Nanobody variants against an EAL domain-containing protein

The starting design was a 125-residue nanobody that sat against an EAL domain-containing protein from Chromobacteriaceae, mainly through its long CDR3 loop. All structures and binding effects here were predicted, not measured, and may be mistaken.

Target: MHYQPQLDCRSGRVIGAEALMRWNSSALGRWVSPADFIPLAERDGFIVELGDWSMAHVMRTLRAWQDAGCLPAGFKMAINLSARQLTPALPARVACLLGETGIAPSLIELEITESYFSPDMAAMADIARQLRRLGLRLAIDDFGTGYSILAHLRHIPANTVKIDRGLTRKVLSVARDHIIMRNLIRMIRDLGMQSVCEGVETAEELAALREMGADAWQGFLSTPAVSAEEFIGFLALAPLKRAG

Starting nanobody: QVQLQESGGGLVQAGGSLRLSCAASGRDISNYNLGWYRQAPGKEREFVATIRDDGTTVYADSVKGRFTISRDNAKNTVYLQMNSLKPEDTAVYYCAARAIEEDPEIGVPLITLYWGQGTQVTVSS

Structure prediction before any mutation:
Amino acid sequence: MHYQPQLDCRSGRVIGAEALMRWNSSALGRWVSPADFIPLAERDGFIVELGDWSMAHVMRTLRAWQDAGCLPAGFKMAINLSARQLTPALPARVACLLGETGIAPSLIELEITESYFSPDMAAMADIARQLRRLGLRLAIDDFGTGYSILAHLRHIPANTVKIDRGLTRKVLSVARDHIIMRNLIRMIRDLGMQSVCEGVETAEELAALREMGADAWQGFLSTPAVSAEEFIGFLALAPLKRAG
Amino acid sequence: QVQLQESGGGLVQAGGSLRLSCAASGRDISNYNLGWYRQAPGKEREFVATIRDDGTTVYADSVKGRFTISRDNAKNTVYLQMNSLKPEDTAVYYCAARAIEEDPEIGVPLITLYWGQGTQVTVSS
């Protein structure tokens, strides 16, 4: 597992991370990104076992960081959830893992991708409410790549909306995308949720998103995803002090 | 703009001690989180120790009790005292510095990271 920091747009502090699966391929002699191997795992149905194993691994990593005194106040770990994992059995499994690791539920944010569409939105909302009752946070991920965000916003008790890199990439160069992004960030805030902008690669992009009122960001401007050991160096950095 | 230069590596027998130094130039590092990482042949780089700008220290479990990180802001230098060395401690040791800095042109807050070139530590059995 590798981790990418999520940063506050105004202070620059690390406020969380996204846990990202990494495959070290012996056949290729290199690391393989999730974009390359997750679709294959989904076709084979292996994604459910892999997702469960990675969730348990991430929670154990969080326990180790908590024990070392590394975690800043309000830190949250985002864990990606596949559509196949969002079943009535999931809340009991998460409760079991929380009991085994002893971490606070508020450290965990489960991400539900926008592209997941359930014919039974009531069943999805019920599972989400059960997860929230355990004390977990929820995020809607990959906004702008699939079905209507409005259905998810109305029915899923989410804390966070993650805005896809496709919108971020065009925020400076495409007037239509700039307008869409600005209004989306505003809507997220007005609904009492936080925005996280993905795929931020330049200081100019970050400045525009900050001006629009985005709450947090992640992207290569800070770092690609790094190992758990390397991630420790990002935790608890002092806030920027303004020069006189 | 910050350059980091490690020194103090070398060959030592198991149970021995070494003191690594990392001198910074180009900027005062008193507001930086400073750290040591190491990379053994065929392994990923791993965390060893960090010391925050407020003096708070964090150690990897594998070195806790044996290694001590310290800083001397007046000399712009971070140290790693390594005692009770084991063959498993053999690696290239890297100094790192991290801070939140304002982008000089745009003014947004960014995490800045600097690495040293590394110094070899070899612990013979």
């Amino acid at each position: 597992m590798h981790y990418q920091p999520q940063l506050d747009c105004r202070s620059g502090r690390v406020i969380g991370a996204e846990a990202l699966m990494r495959w070290n391929s012996s056949a290729l002699g290199r690391w393989v990104s999730p974009a390359d191997f997750i679709p294959l795992a989904e076709r084979d149905g292996f994604i459910v076992e892999l997702g469960d194993w990675s969730m348990a691994h991430v929670m154990r990593t969080l326990r180790a960081w908590q024990d070392a005194g590394c975690l800043p106040a309000g830190f949250k770990m985002a864990i990606n959830l596949s559509a196949r994992q969002l079943t009535p059995a999931l809340p009991a499994r998460v409760a079991c893992l929380l009991g085994e690791t002893g971490i606070a539920p508020s450290l965990i944010e489960l991400e539900i991708t926008e592209s997941y569409f359930s014919p039974d939105m009531a069943a999805m909302a019920d599972i989400a409410r059960q997860l929230r009752r355990l004390g977990l946070r929820l995020a809607i991920d990959d906004f702008g790549t699939g079905y209507s965000i409005l259905a998810h916003l109305r029915h899923i008790p989410a804390n966070t909306v993650k805005i896809d890199r496709g919108l971020t990439r065009k925020v400076l160069s495409v007037a239509r995308d700039h307008i869409i992004m600005r209004n989306l960030i505003r809507m997220i805030r007005d609904l009492g949720m936080q925005s996280v902008c993905e795929g931020v690669e330049t200081a100019e992009e970050l400045a525009a998103l900050r001006e629009m009122g985005a709450d947090a960001w992640q992207g290569f401007l800070s770092t690609p995803a790094v190992s758990a050991e390397e991630f420790i160096g990002f935790l608890a950095l002092a806030p920027l002090k303004r020069a006189g | 703009q910050v350059q980091l230069q490690e020194s103090g590596g070398g060959l030592v027998q198991a149970g021995g001690s070494l003191r690594l130094s990392c001198a910074a130039s180009g900027r005062d590092i008193s507001n930086y989180n400073l750290g040591w990482y190491r990379q053994a042949p065929g392994k990923e780089r791993e965390f060893v120790a960090t010391i925050r700008d407020d003096g708070t220290t964090v150690y990897a479990d594998s070195v806790k009790g044996r290694f001590t990180i310290s800083r001397d802001n007046a000399k712009n230098t971070v140290y790693l005292q390594m005692n009770s060395l084991k063959p498993e401690d053999t690696a290239v040791y890297y100094c790192a510095a991290r801070a939140i800095e304002e982008d000089p042109e745009i003014g947004v807050p960014l995490i800045t990271l600097y690495w040293g070139q590394g110094t070899q530590v070899t612990v013979s059995s």

Numbering runs sequentially along each chain, without an antibody scheme. CDR3 reached the target's loop around G12 and its helices around A203 and L237, while CDR1, CDR2 and the framework added contacts on the latter helix. Each round mutated the best nanobody so far, called the parent sequence.

Round 1 made P109A in CDR3, where the proline rested on target S11 and G12. The ranking was about the same, and the parent sequence stayed. Alanine only grazed that loop, suggesting that the ring's packing contributed little.

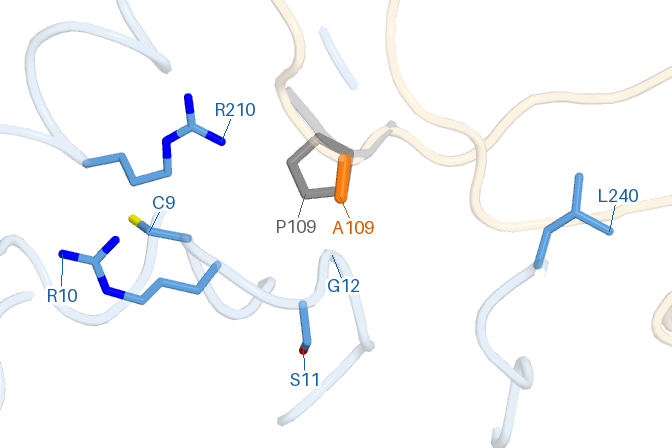
P109A beside target C9 to G12, with the old side chain gray, the new one orange and target residues blue. Throughout, dashed lines are the polar contacts of just the one model drawn; the discussion ignores those that don't recur across predictions.

Round 2 combined R98P and I106Y. The arginine had lain against target G233, F234 and L237, and the isoleucine against target A203 and E204. The pair ranked better and was carried forward. The nanobody shifted: P98 touched only target L237, Y106 added target A207 and a hydrogen bond to E204, and binder N33 gained hydrogen bonds to the target backbone. Tyrosine can both cover small alanines and bond to glutamate, but either mutation could have driven the gain.

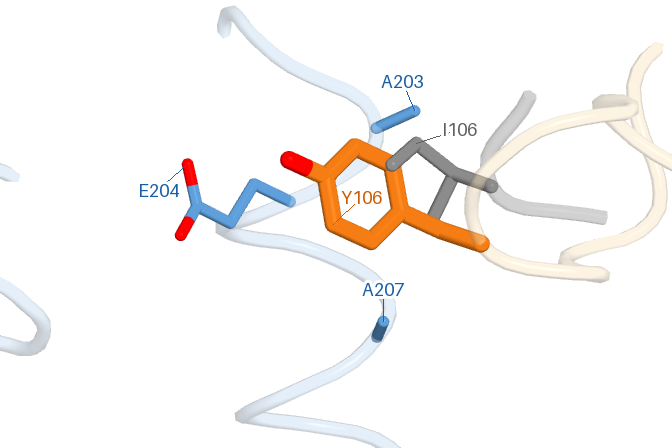
I106Y with target A203, E204 and A207.

Round 3 paired A96M, at an alanine that brushed target L237, with Y106K, at the tyrosine bonded to target E204. The modelled interaction got weaker, and both were dropped. M96 packed against L237, K106 kept the tyrosine's neighbours without its hydrogen bond, and binder N33 lost a bond too. Either loss may have mattered.

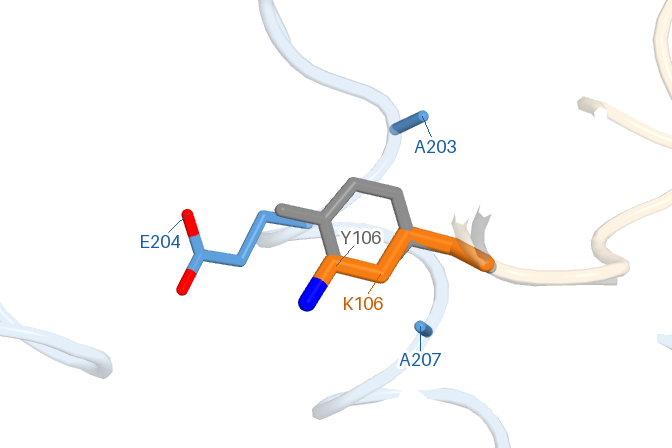
Y106K with target A203, E204 and A207.

Round 4 tried N33I in CDR1, where the asparagine hydrogen-bonded to the backbone of target A236, L237 and A238. This was a poorer predicted binder and was set aside. Isoleucine still touched A236 and A238, but its side chain cannot form hydrogen bonds, which probably explained the decline.

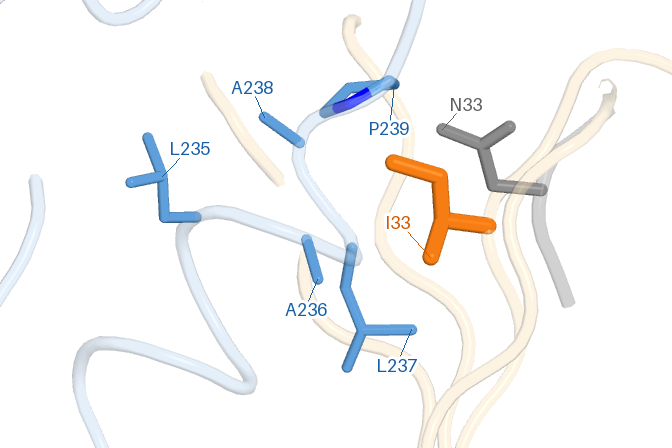
N33I beside target L235 to P239.

In round 5, P109L replaced the proline lying on target R10, S11 and G12. The ranking hardly moved, so proline remained. Leucine met target S11 and R242, and binder R45 gained a salt bridge to target E230, with no evident net benefit.

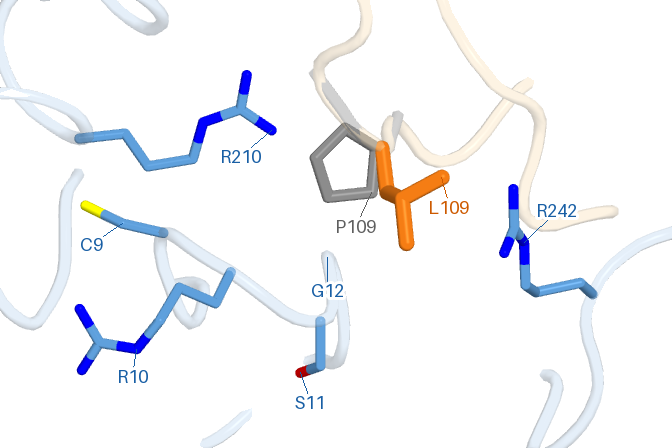
P109L with target C9 to G12, R210 and R242.

Round 6 made P98A, at a proline that contacted target L237. The variant ranked far better and became the parent sequence. Alanine kept that contact, while binder Y32 and A99 reached target A243 and binder T50 bonded to the backbone of target A236. Proline restricts its own backbone, so removing it may have let CDR3 and its neighbours settle more closely on the target.

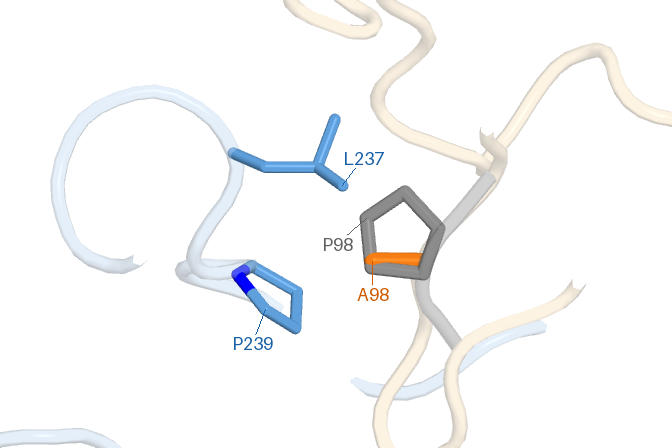
P98A with target L237 and P239.

Round 7 joined A99W and P109Y. The alanine had touched target A243, and the proline target R10 to G12 and R242. The modelled interaction became far weaker, and neither was kept. Both aromatic rings made only glancing contact, and the salt bridge from binder E102 to target R242 disappeared, as did the binder T50 hydrogen bond. One or both rings were probably too bulky.

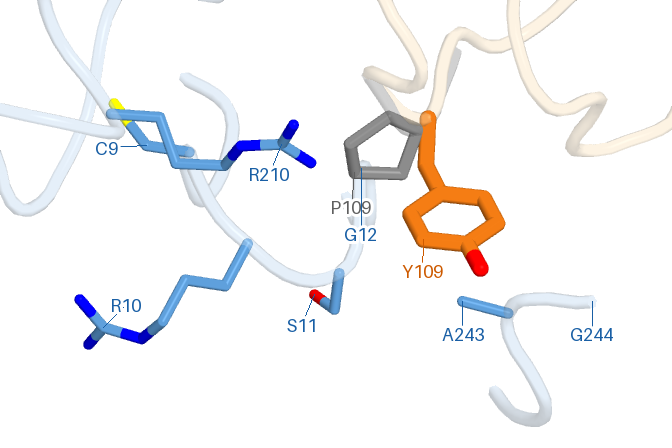
P109Y with target C9 to G12, R210 and A243.

Round 8 combined N33I with V108I. The asparagine had bonded to the backbone of target L237 and A238, while the valine sat on target A203, L206 and A207. The pair ranked far worse and was discarded. I33 offered only packing, binder Y37 and T50 lost their bonds to the target backbone, and I108 exchanged target A203 for R210. Round 4 made N33I a likely contributor, but the share due to V108I was unknown.

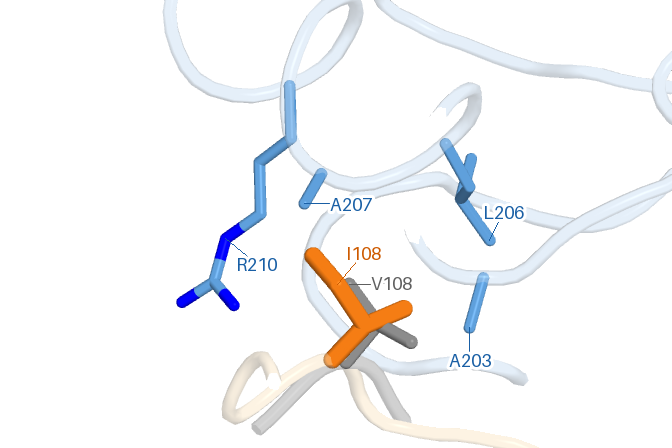
V108I with target A203, L206, A207 and R210.

Round 9 introduced L113T near the end of CDR3, where leucine lightly touched target L237. The result was a better predicted binder and the new parent sequence. Threonine touched L237 just as lightly, so the contacts did not explain the gain.

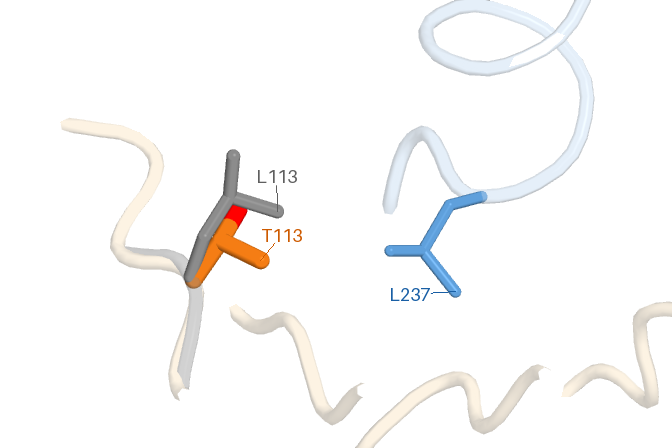
L113T with target L237.

Round 10 tested L110F, at a leucine nestled against target W217 and L221. It ranked worse, and leucine was retained. Phenylalanine found no consistent contact, suggesting that this hydrophobic patch suited the shape of leucine better than a larger, flat ring.

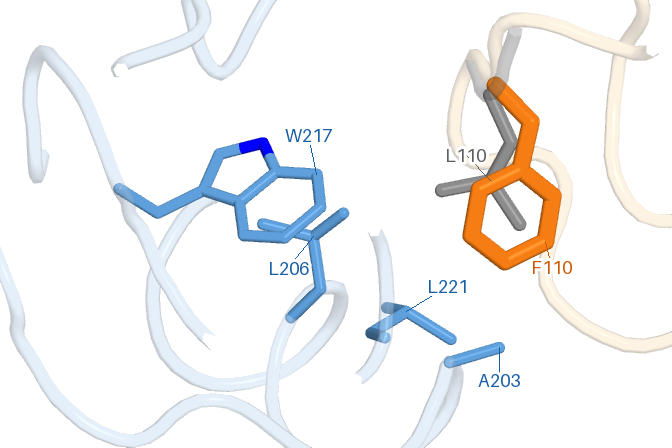
L110F with target A203, L206, W217 and L221.

Round 11 made R52W in CDR2, where arginine skimmed target G69, C70, L235 and A236. Predicted binding was essentially unchanged, and the parent sequence stood. Tryptophan leaned on target C70 and bonded to the A236 backbone, a reminder that added contacts need not improve a design.

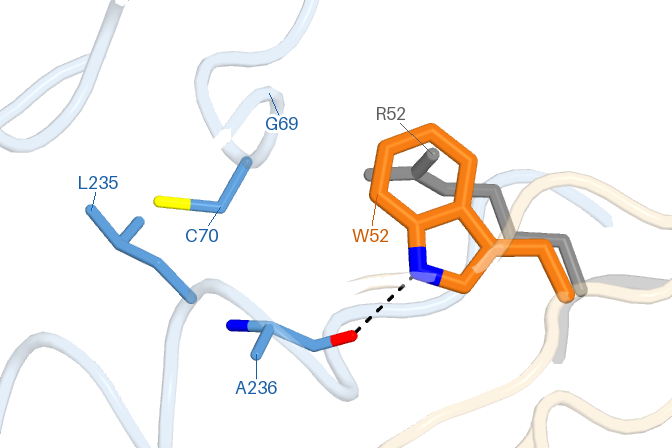
R52W with target G69, C70, L235 and A236.

Round 12 brought R27K and N31L into CDR1. The arginine had grazed target A243, and the asparagine target K241 and R242. The variant ranked about level and was not adopted. K27 had no lasting contact, L31 packed against target A243, and binder D53 lost its packing on target K241, changes that perhaps offset each other.

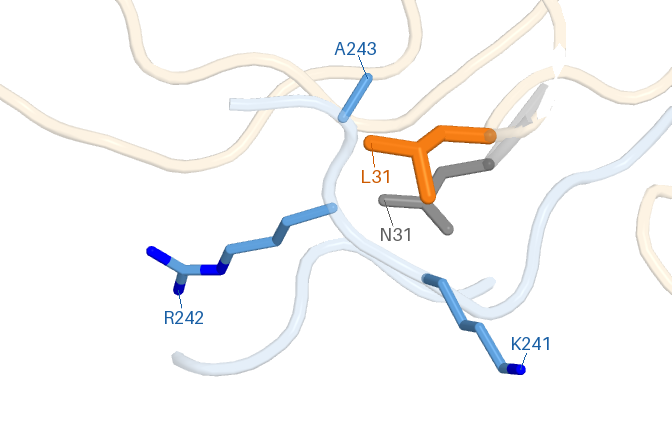
N31L with target K241, R242 and A243.

Round 13 combined T50M and I100W. The threonine had bonded to the target A236 backbone. The isoleucine had lain among target G12, R13 and P239 to R242, its backbone bonded to those of K241 and A243. This was a far poorer predicted binder and was rejected. M50 kept its packing but lost the hydrogen bond, while W100 retained only the R242 contact and A243 bond. The missing hydroxyl, the oversized ring or both could have been responsible.

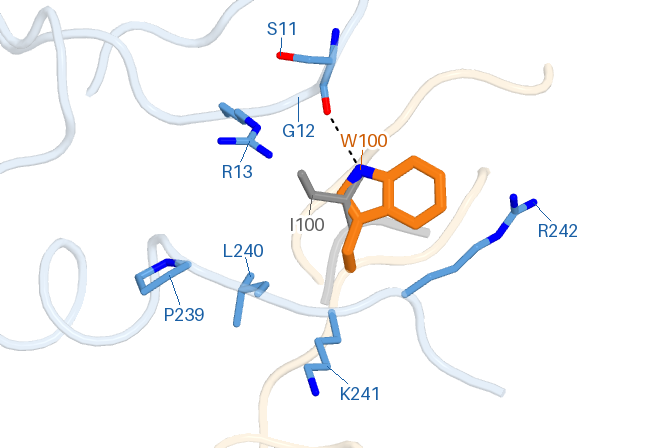
I100W with target S11 to R13 and P239 to R242.

In round 14, A99G removed a methyl group that rested on target A243. The modelled interaction held about steady, and alanine stayed. Glycine just brushed target P239, and binder D53 lost its salt bridge to target K241, but new bonds from binder R52 to the target backbone may have compensated.

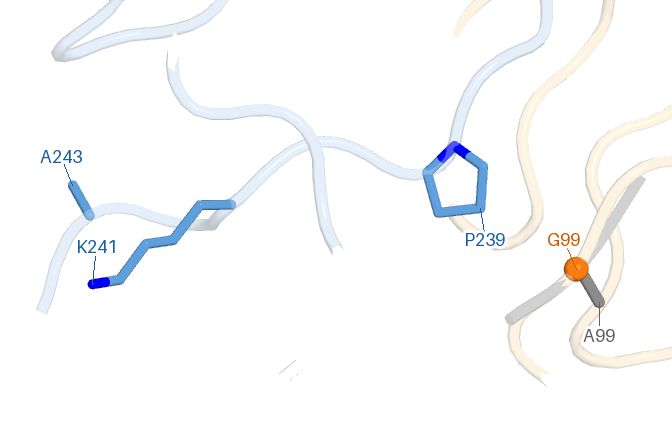
A99G with target P239, K241 and A243.

Round 15 paired V58F, at a CDR2 valine loosely touching target A68 to C70, with T112K, at a CDR3 threonine with no regular partner. The ranking was much the same, and neither was retained. F58 settled against target G69 and C70, while K112 stayed free. As in round 11, an aromatic ring on this target loop seemed to add little.

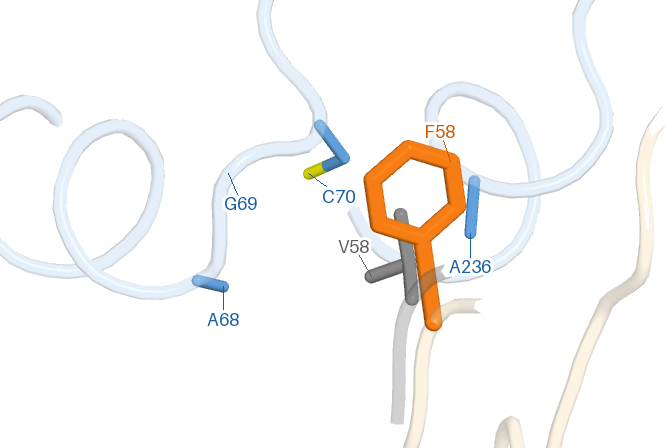
V58F with target A68, G69, C70 and A236.

Round 16 tried N33D, at the asparagine bonded to the backbone of target L237 and A238. The modelled interaction weakened, so asparagine was kept. Aspartate only skirted target L237 to L240, and binder I100 lost its backbone bond to target K241. Aspartate matches asparagine in size but, like isoleucine, lacks a side-chain hydrogen-bond donor, which probably accounted for both results.

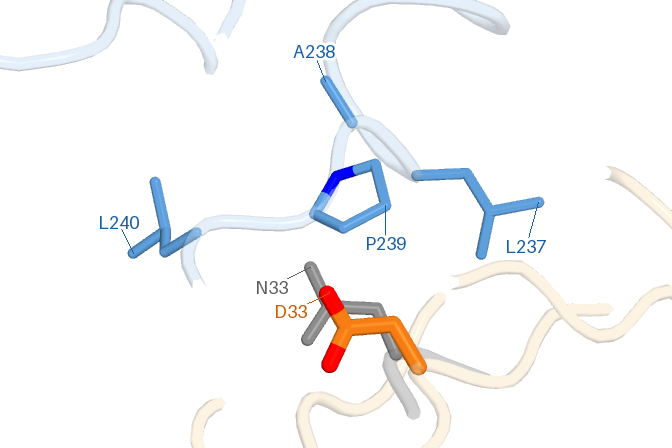
N33D beside target L237 to L240.

Round 17 made T56I, at a CDR2 threonine with no stable target contact. It ranked alongside the parent sequence, which was kept. Isoleucine made no stable contact either, consistent with a position outside the interface.

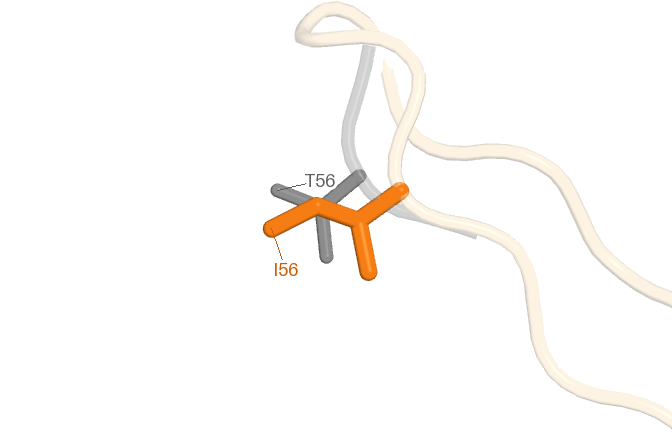
T56I, with no target residue close enough to be drawn.

The best design overall came from round 9 and ranked far better than the start, with a confidently predicted interface. It carried R98A (by way of proline), I106Y and L113T.

Final nanobody: QVQLQESGGGLVQAGGSLRLSCAASGRDISNYNLGWYRQAPGKEREFVATIRDDGTTVYADSVKGRFTISRDNAKNTVYLQMNSLKPEDTAVYYCAAAAIEEDPEYGVPLITTYWGQGTQVTVSS

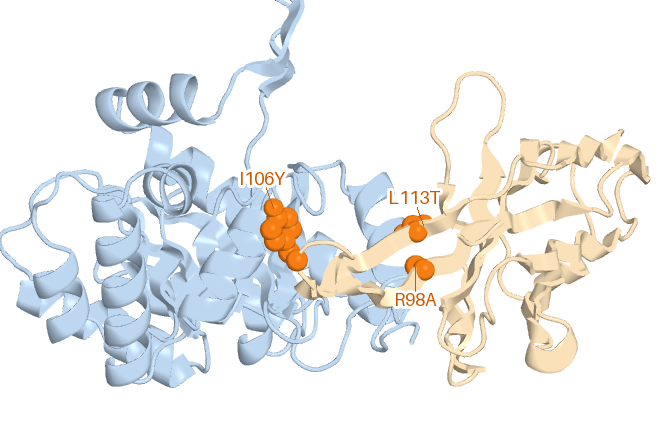
The final complex, with the target pale blue, the binder pale orange and side chains that differ from the start as orange spheres.

The predictions favor a binder that grips the target's last helix and tail, G233 to A243, through hydrogen bonds to the backbone. The clearest need is a donor such as asparagine at binder position 33, where isoleucine and aspartate both ranked worse. Binder Y37, T50 and I100 extend this network, although none was tested alone, and D53 and E102 pair with target K241 and R242. Alanine is strongly preferred to proline at binder position 98, and threonine is preferred to leucine at 113.

Elsewhere, the predictions favor leucine at binder position 110 against target W217 and L221 and, less certainly, tyrosine at 106 and valine at 108 along the target's A203 helix. Binder positions 52, 56, 58 and 109 tolerated some changes without benefit. The models argue against phenylalanine at 110 and, on evidence from paired mutations only, against methionine at 50 and large aromatic side chains at 99, 100 and 109.